# Antibody variants against the MazG nucleotide pyrophosphohydrolase domain

The target was a Bacillales protein containing the putative catalytic core domain of the NTP pyrophosphohydrolase MazG.

Target sequence (residues cited without a prefix): MQRKEIRMKDTQEHYQRFQEEMGFDQFDRTSYKEHKMFLLYIHMLLTTEVAEIAEEFRHLFKQTETSIREGKDELEAFEESKKIINESLGKELADCLAYLCKLSNYFDYNLEDELYKKLNEIKEERRQT

Starting Fv (heavy chain H: and light chain L:, each numbered sequentially): VH: QVQLQESGPGLVKPSETLSLTCTVSGFSVSGKMLHWVRQAPGKGLEWLGVILGDDQTYYNTPFTSRLTISVDTSKNQFSLKLSSVTAADTAVYYCARSRKTRIAHWGQGTLVTVSS VL: EIVLTQSPDFQSVTPKEKVTITCRASQSVGSILHWYQQKPDQSPKLLIKHASTLESGIPSRFSGSGSGTDFTLTINSLEAEDAATYYCQQHVQLPLTFGQGTKLEIK

Predicted structure:
């Protein structure tokens, strides 16, 4: 299949432009204190988004178990509940990616390259055990 | 349904430590941005600080030496301690939670009076 | 630190009039600016999130606009229950900051 592939670097560059247009990266680049606060706040935001994924799962399981107690088939209850959280879970995952892009752009990482390096390391470790 | 509720002594003597607890239901305090905000009588809102997780905190500059915010995940609570209080610390204290870069949920507030 | 300056501090208005409150940020906050309403003896209540998005359950007479450094809260046909203090708030960076507040009274 010869579709044009959207690379992770293209996504990172798009997010960088969005961030600049929205003014989310404005701070005094000559101040260590402001660099520190920028990085710590991004970390806080990312951590919060990961926790929001857990809340989506909590809602998923609570809804499913309520439907089961009301007599619905377990797998039907679960599939219906997954559909209910589908849009919101997708948004939480996208927020996580956005904050990872923000960190990666700050440190000038290519996320795709870093991922493939890690996958190769995992393969080498398994080969040696 | 999300709820936050402040509790603690309504009267604190000068030079002592103000202690408040926020009891949370409808979400887990773990991994959330949890805030304390106060409002002196007739004045505006003043952000005190935030905690994320067990030990990552940021306190507003005037409070860096006096404020402690902590989380108890087993009780689903977080708390505030403000040491060496004066009459200037008399205020309604709110606990709050951020979502999606906004404070989305507020407690009812509790008045703390600092008086001898 | 991002300073938010509201205007006016106080306004006395007649019911059914249009009311405009402004908030100016000392540096860009993009669209991460929120408006809260606080009635006497109550907690702040979120009205407008992300500059222009109306919070669920808030009457459509409220609207917000702006981006960057200049923001406006508008009440198109003021009602008696809208007598309150209004705050803008940014959540772009720590420390979180509020505007000084705008108190509206009904004549």

All structures and binding outcomes here were predicted by a model, and none was measured experimentally.

## Step 1: H:Q56S and H:R99K

H:Q56S with H:R99K reduced predicted binding. H:Gln56 had hydrogen-bonded to His43 and rested against Met44, while H:Arg99 had formed a salt bridge with Glu52. The variant could not be placed reliably, so lost reach at either position was only a possible explanation. The starting Fv remained the working design.

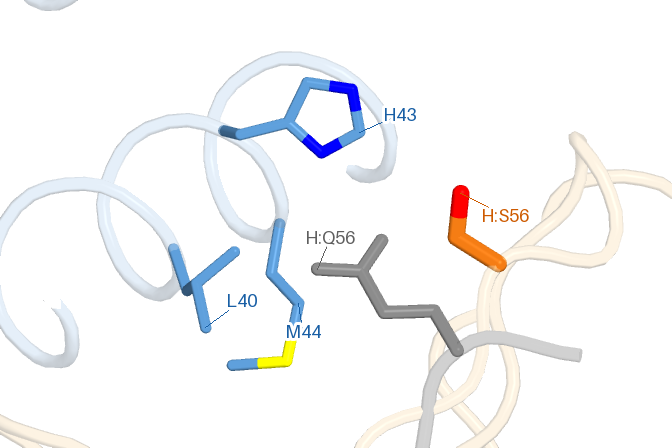
H:Q56S near Leu40, His43 and Met44, with the old side chain gray, the new one orange and target residues blue. Throughout, dashed lines are the polar contacts of just the one model drawn; the text counts only contacts that most of the models share.

## Step 2: H:Q56D and L:S28A

Predicted affinity was lower with H:Q56D and L:S28A, and no dependable pose emerged. L:Ser28 had bonded to Gln26 through its backbone, which alanine could also do. That cast suspicion on the shorter, charged aspartate near His43, although the pair did not isolate it.

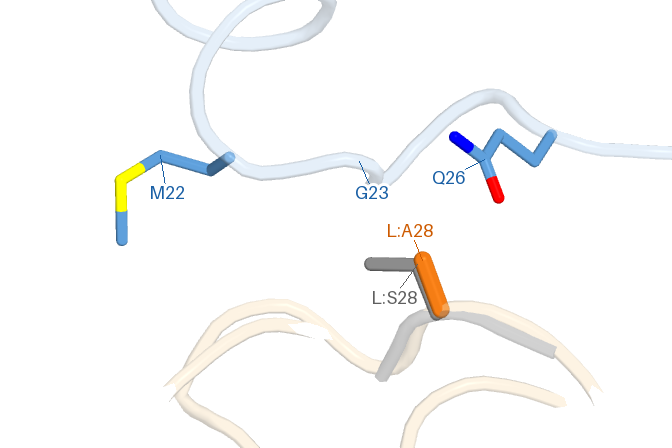
L:S28A beside target Met22, Gly23 and Gln26.

## Step 3: H:F27W and H:K100P

H:F27W plus H:K100P was expected to hurt. H:Phe27 had only grazed Glu55, but H:Lys100 in CDR-H3 had formed salt bridges with Glu49, Glu92 and Asp95. Proline removed that charge and restricted the backbone, a plausible cost, but the new complex was too uncertain to inspect.

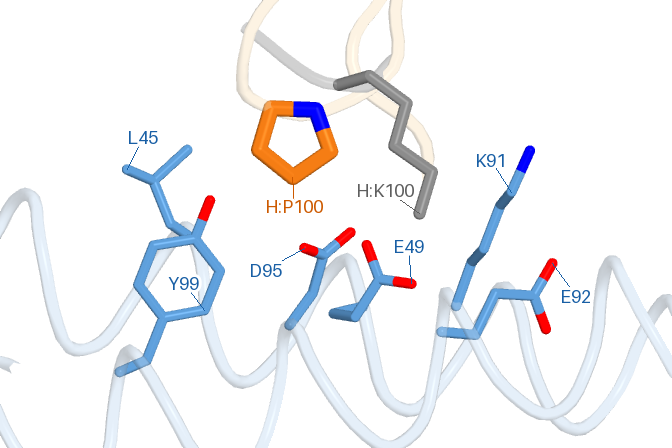
H:K100P with target Glu49, Glu92 and Asp95.

## Step 4: L:S31A

L:S31A left predicted binding essentially unchanged and was not kept. Serine and alanine both just brushed Met22 and Phe24, suggesting that the hydroxyl contributed little.

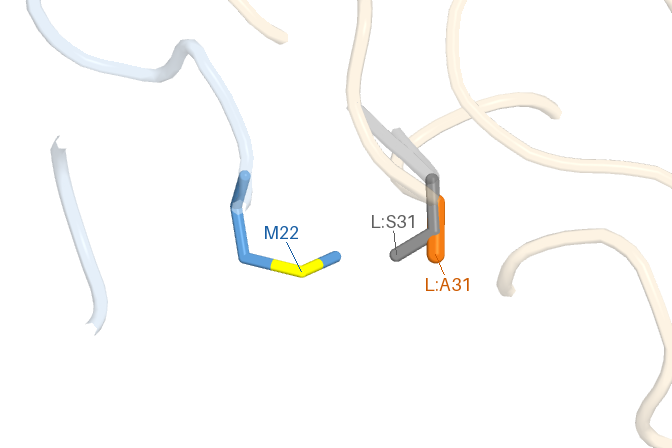
L:S31A next to target Met22.

## Step 5: H:M33I and H:T101Y

Combining H:M33I and H:T101Y lowered predicted affinity. Flexible H:Met33 had lain against Tyr41, Met44 and Thr48, whereas H:Thr101 had scarcely reached Leu45 and Tyr99. Branched isoleucine may have fitted poorly, or tyrosine may have crowded the site; there was no trustworthy pose to decide between them.

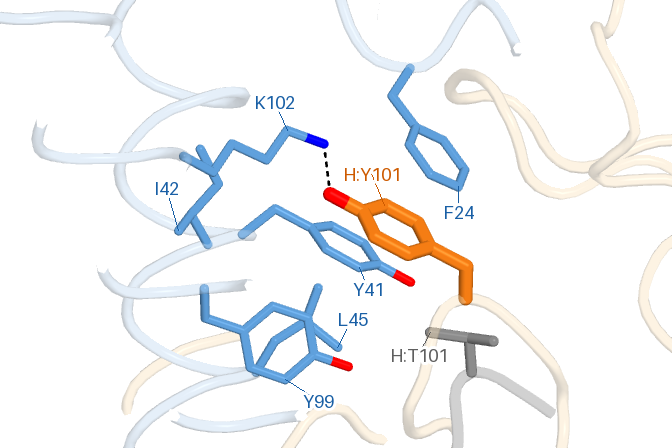
H:T101Y among target Phe24, Tyr41, Leu45 and Tyr99.

## Step 6: H:G31D

H:G31D improved predicted binding and entered the working design. Glycine in CDR-H1 had made only glancing contact with Thr47, Thr48 and Ala51. Aspartate settled against Ala51, perhaps filling unused space beside the target helix.

Elsewhere, H:Lys100 gained contact with Glu52. The improvement came despite losing the packing of H:Lys32 against Glu55, the H:Arg97 salt bridge to Glu52 and the backbone hydrogen bond between L:Gly30 and Met22.

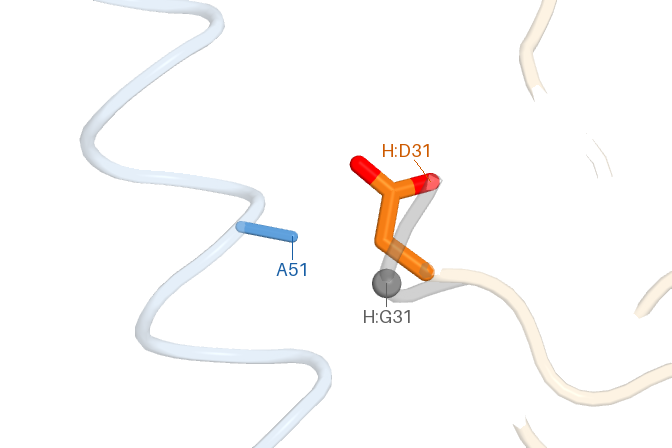
H:G31D beside target Ala51.

## Step 7: H:K32Y and L:L94F

With H:K32Y and L:L94F, predicted binding was reduced. H:Lys32 had been in marginal contact with Thr48, Ala51 and Glu55, and L:Leu94 had nestled against Met37 and Tyr41. Either aromatic ring might have been too bulky, but the model gave no clear arrangement to check.

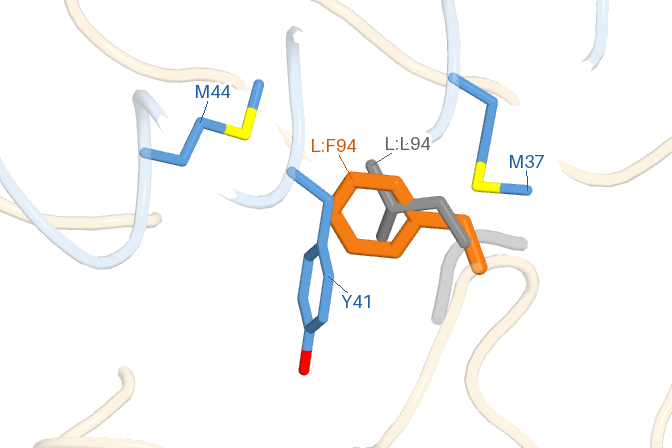
L:L94F with target Met37, Tyr41 and Met44.

## Step 8: H:L52V and L:S31N

Predicted affinity was much higher after H:L52V and L:S31N, and both were carried forward. H:Leu52 had contacted Met44 and Thr47; the smaller valine kept those and added Thr48. L:Asn31 lay against Met22, where serine had made no consistent contact in the working design.

H:Gln56 also gained packing against His43 and Met44, and H:Asp31 shifted from Ala51 to Thr47. Compact valine may have let CDR-H2 sit closer to the helix, though neither mutation was tested alone.

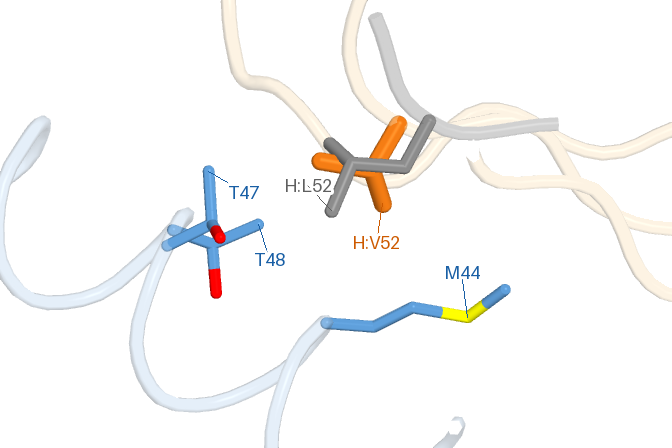
H:L52V facing target Met44, Thr47 and Thr48.

## Step 9: H:V52A and H:D54S

The pair H:V52A and H:D54S reduced predicted binding. Alanine retained Met44 but lost Thr47 and Thr48, and H:Gln56 lost a hydrogen bond to Thr47, although H:Arg99 gained packing against Glu52. Neither H:Asp54 nor its replacement engaged the target steadily, so an undersized H:Ala52 seemed the likelier cause.

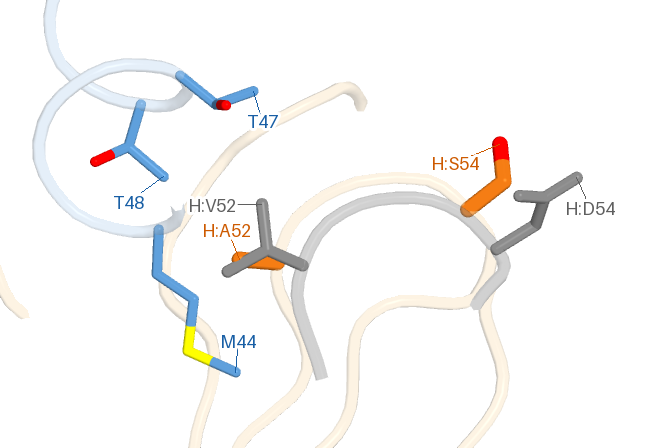
H:V52A and H:D54S with target Met44, Thr47 and Thr48.

## Step 10: L:S28G

L:S28G made little difference to predicted affinity, and serine stayed. A hydrogen bond from L:Ser28 to the Met22 backbone gave way to one from the glycine backbone to Gln26, apparently an even trade.

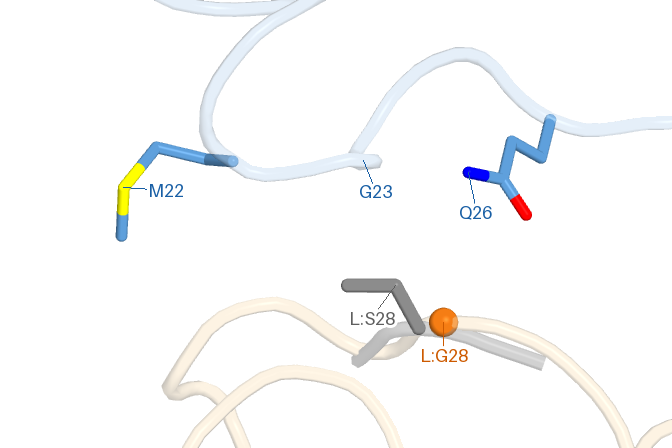
L:S28G near target Met22, Gly23 and Gln26.

## Step 11: L:G30R and L:I32L

Predicted binding was sharply reduced by L:G30R with L:I32L. L:Gly30 had shared a backbone hydrogen bond with Met22, and L:Ile32 had leaned on Phe24. The variant had no reliable placement. Arginine may have obstructed the close backbone approach, or leucine's different branching may have suited Phe24 poorly.

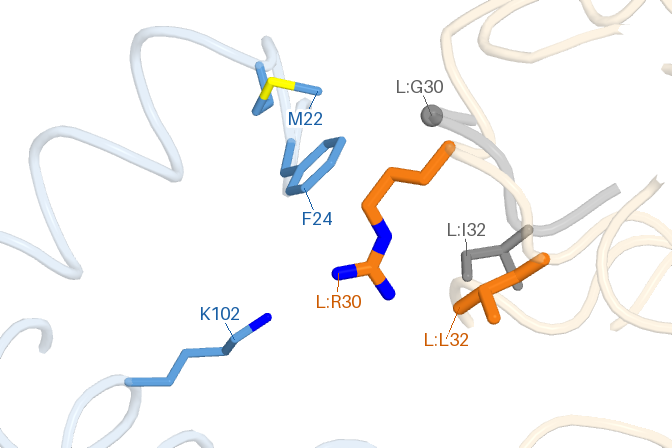
L:G30R and L:I32L with target Met22, Phe24 and Lys102.

## Step 12: L:V92A

After L:V92A, predicted binding was about the same, and the mutation was not retained. Valine in CDR-L3 had contacted Phe24, whereas alanine only skimmed Tyr41. The contacts did not explain why that loss was tolerated.

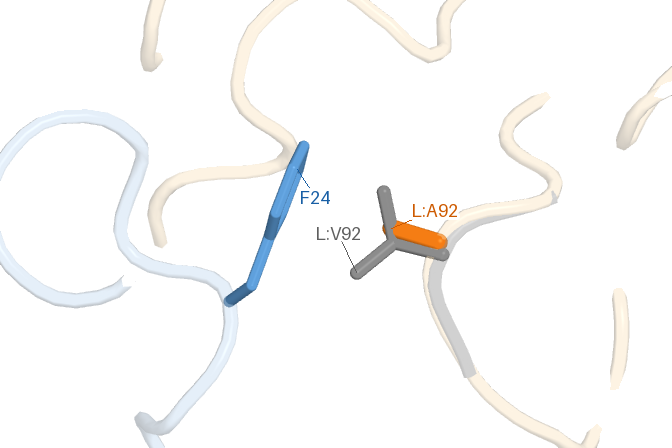
L:V92A beside target Phe24.

## Step 13: H:D54K and L:V92L

H:D54K together with L:V92L was expected to help, and both joined the working design. Leucine maintained the contact with Phe24, while H:Lys54, like the aspartate, had no stable partner on the target. H:Lys100 gained packing against Glu49, and L:Ser28 lost its bond to the Met22 backbone.

Leucine might have covered the aromatic ring better, or lysine might have complemented the acidic target from a distance. The contacts did not settle this.

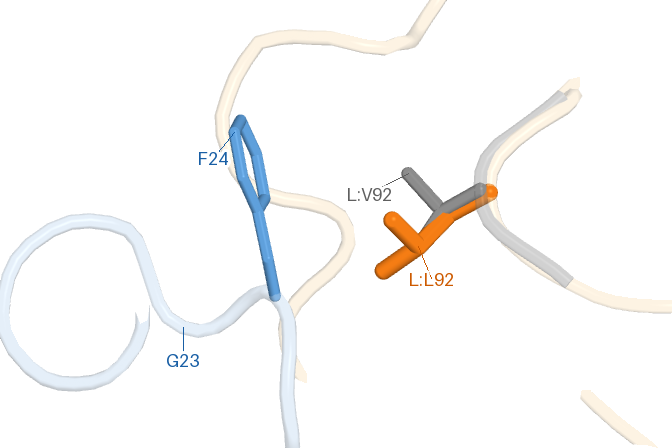
L:V92L near target Gly23 and Phe24.

## Step 14: H:V52F and L:L92W

H:V52F and L:L92W gave a far lower predicted affinity. H:Val52 had fitted against Met44, Thr47 and Thr48, and L:Leu92 against Phe24. Large rings plausibly overfilled one or both sites, though no credible pose was available to show it.

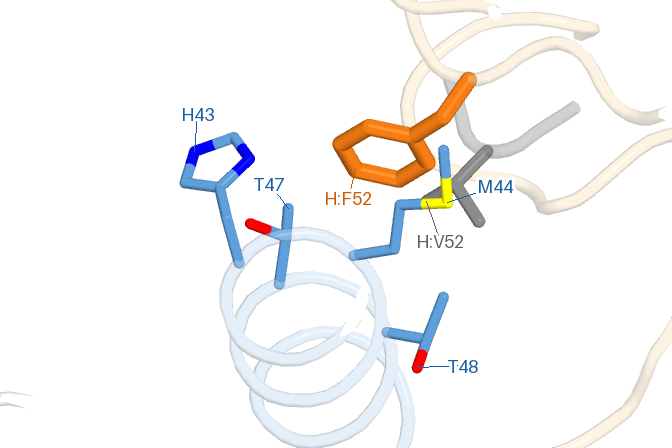
H:V52F with target His43, Met44, Thr47 and Thr48.

## Step 15: H:D31G and L:I32A

Introducing H:D31G and L:I32A reduced predicted binding. H:Asp31 had rested on Thr47 and L:Ile32 on Phe24, and both contacts became faint with the smaller residues. Tyr41 also lost its packing with H:Met33 and a hydrogen bond from L:His91. The result agreed with step 6, which favored aspartate over glycine, but alanine's share remained unknown.

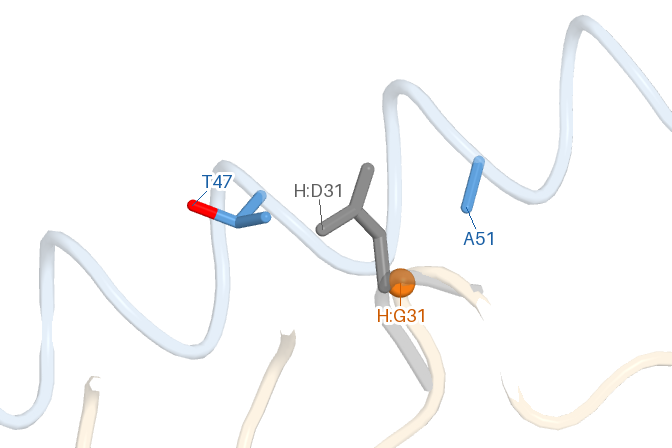
H:D31G near target Thr47 and Ala51.

## The final design

The working design from step 13 ranked highest, carrying H:G31D, H:L52V, H:D54K, L:S31N and L:V92L. Its predicted binding was greatly improved over the start, and its interface was modelled with moderate confidence.

Final sequence: VH: QVQLQESGPGLVKPSETLSLTCTVSGFSVSDKMLHWVRQAPGKGLEWLGVIVGKDQTYYNTPFTSRLTISVDTSKNQFSLKLSSVTAADTAVYYCARSRKTRIAHWGQGTLVTVSS VL: EIVLTQSPDFQSVTPKEKVTITCRASQSVGNILHWYQQKPDQSPKLLIKHASTLESGIPSRFSGSGSGTDFTLTINSLEAEDAATYYCQQHLQLPLTFGQGTKLEIK

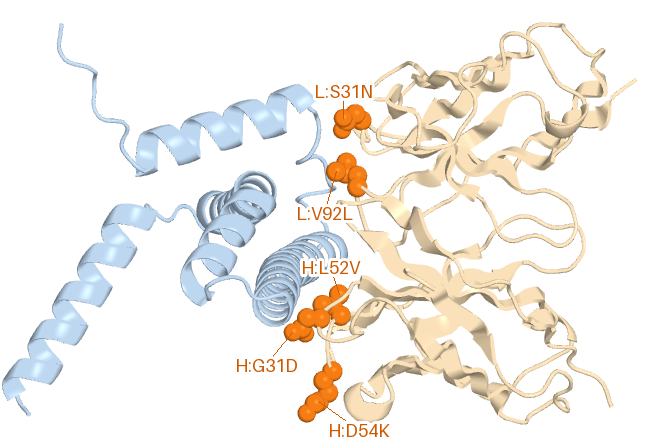
The final complex, with the target pale blue, the binder pale orange and side chains that differ from the start as orange spheres.

## What the predictions favored

On the target's helical face, the predictions favored moderately sized hydrophobic side chains. H:Met33, H:Val50 and H:Val52 gathered around Met44, while H:Tyr58 and L:Leu94 covered Met37. Polar residues bordered them: H:Asp31 sat against Thr47, H:Gln56 hydrogen-bonded to His43 and Thr47, and L:His91 to Tyr41.

The acidic residues were matched by long, positively charged side chains. H:Lys100 paired with Glu49, Glu92 and Asp95, H:Arg97 and H:Arg99 with Glu52, and H:Lys32 with Glu55. At the target loop, the favored design placed aliphatic L:Ile32 and L:Leu92 against Phe24 and retained L:Gly30 nearby.

The changes to avoid were inferred from paired mutations, so individual blame was uncertain. The predictions most strongly disfavored large aromatics at H:52 and L:92, and arginine at L:30 combined with leucine at L:32. They also disfavored variants that shortened H:Gln56, replaced H:Lys100 with proline, or trimmed H:Val52 or L:Ile32 to alanine.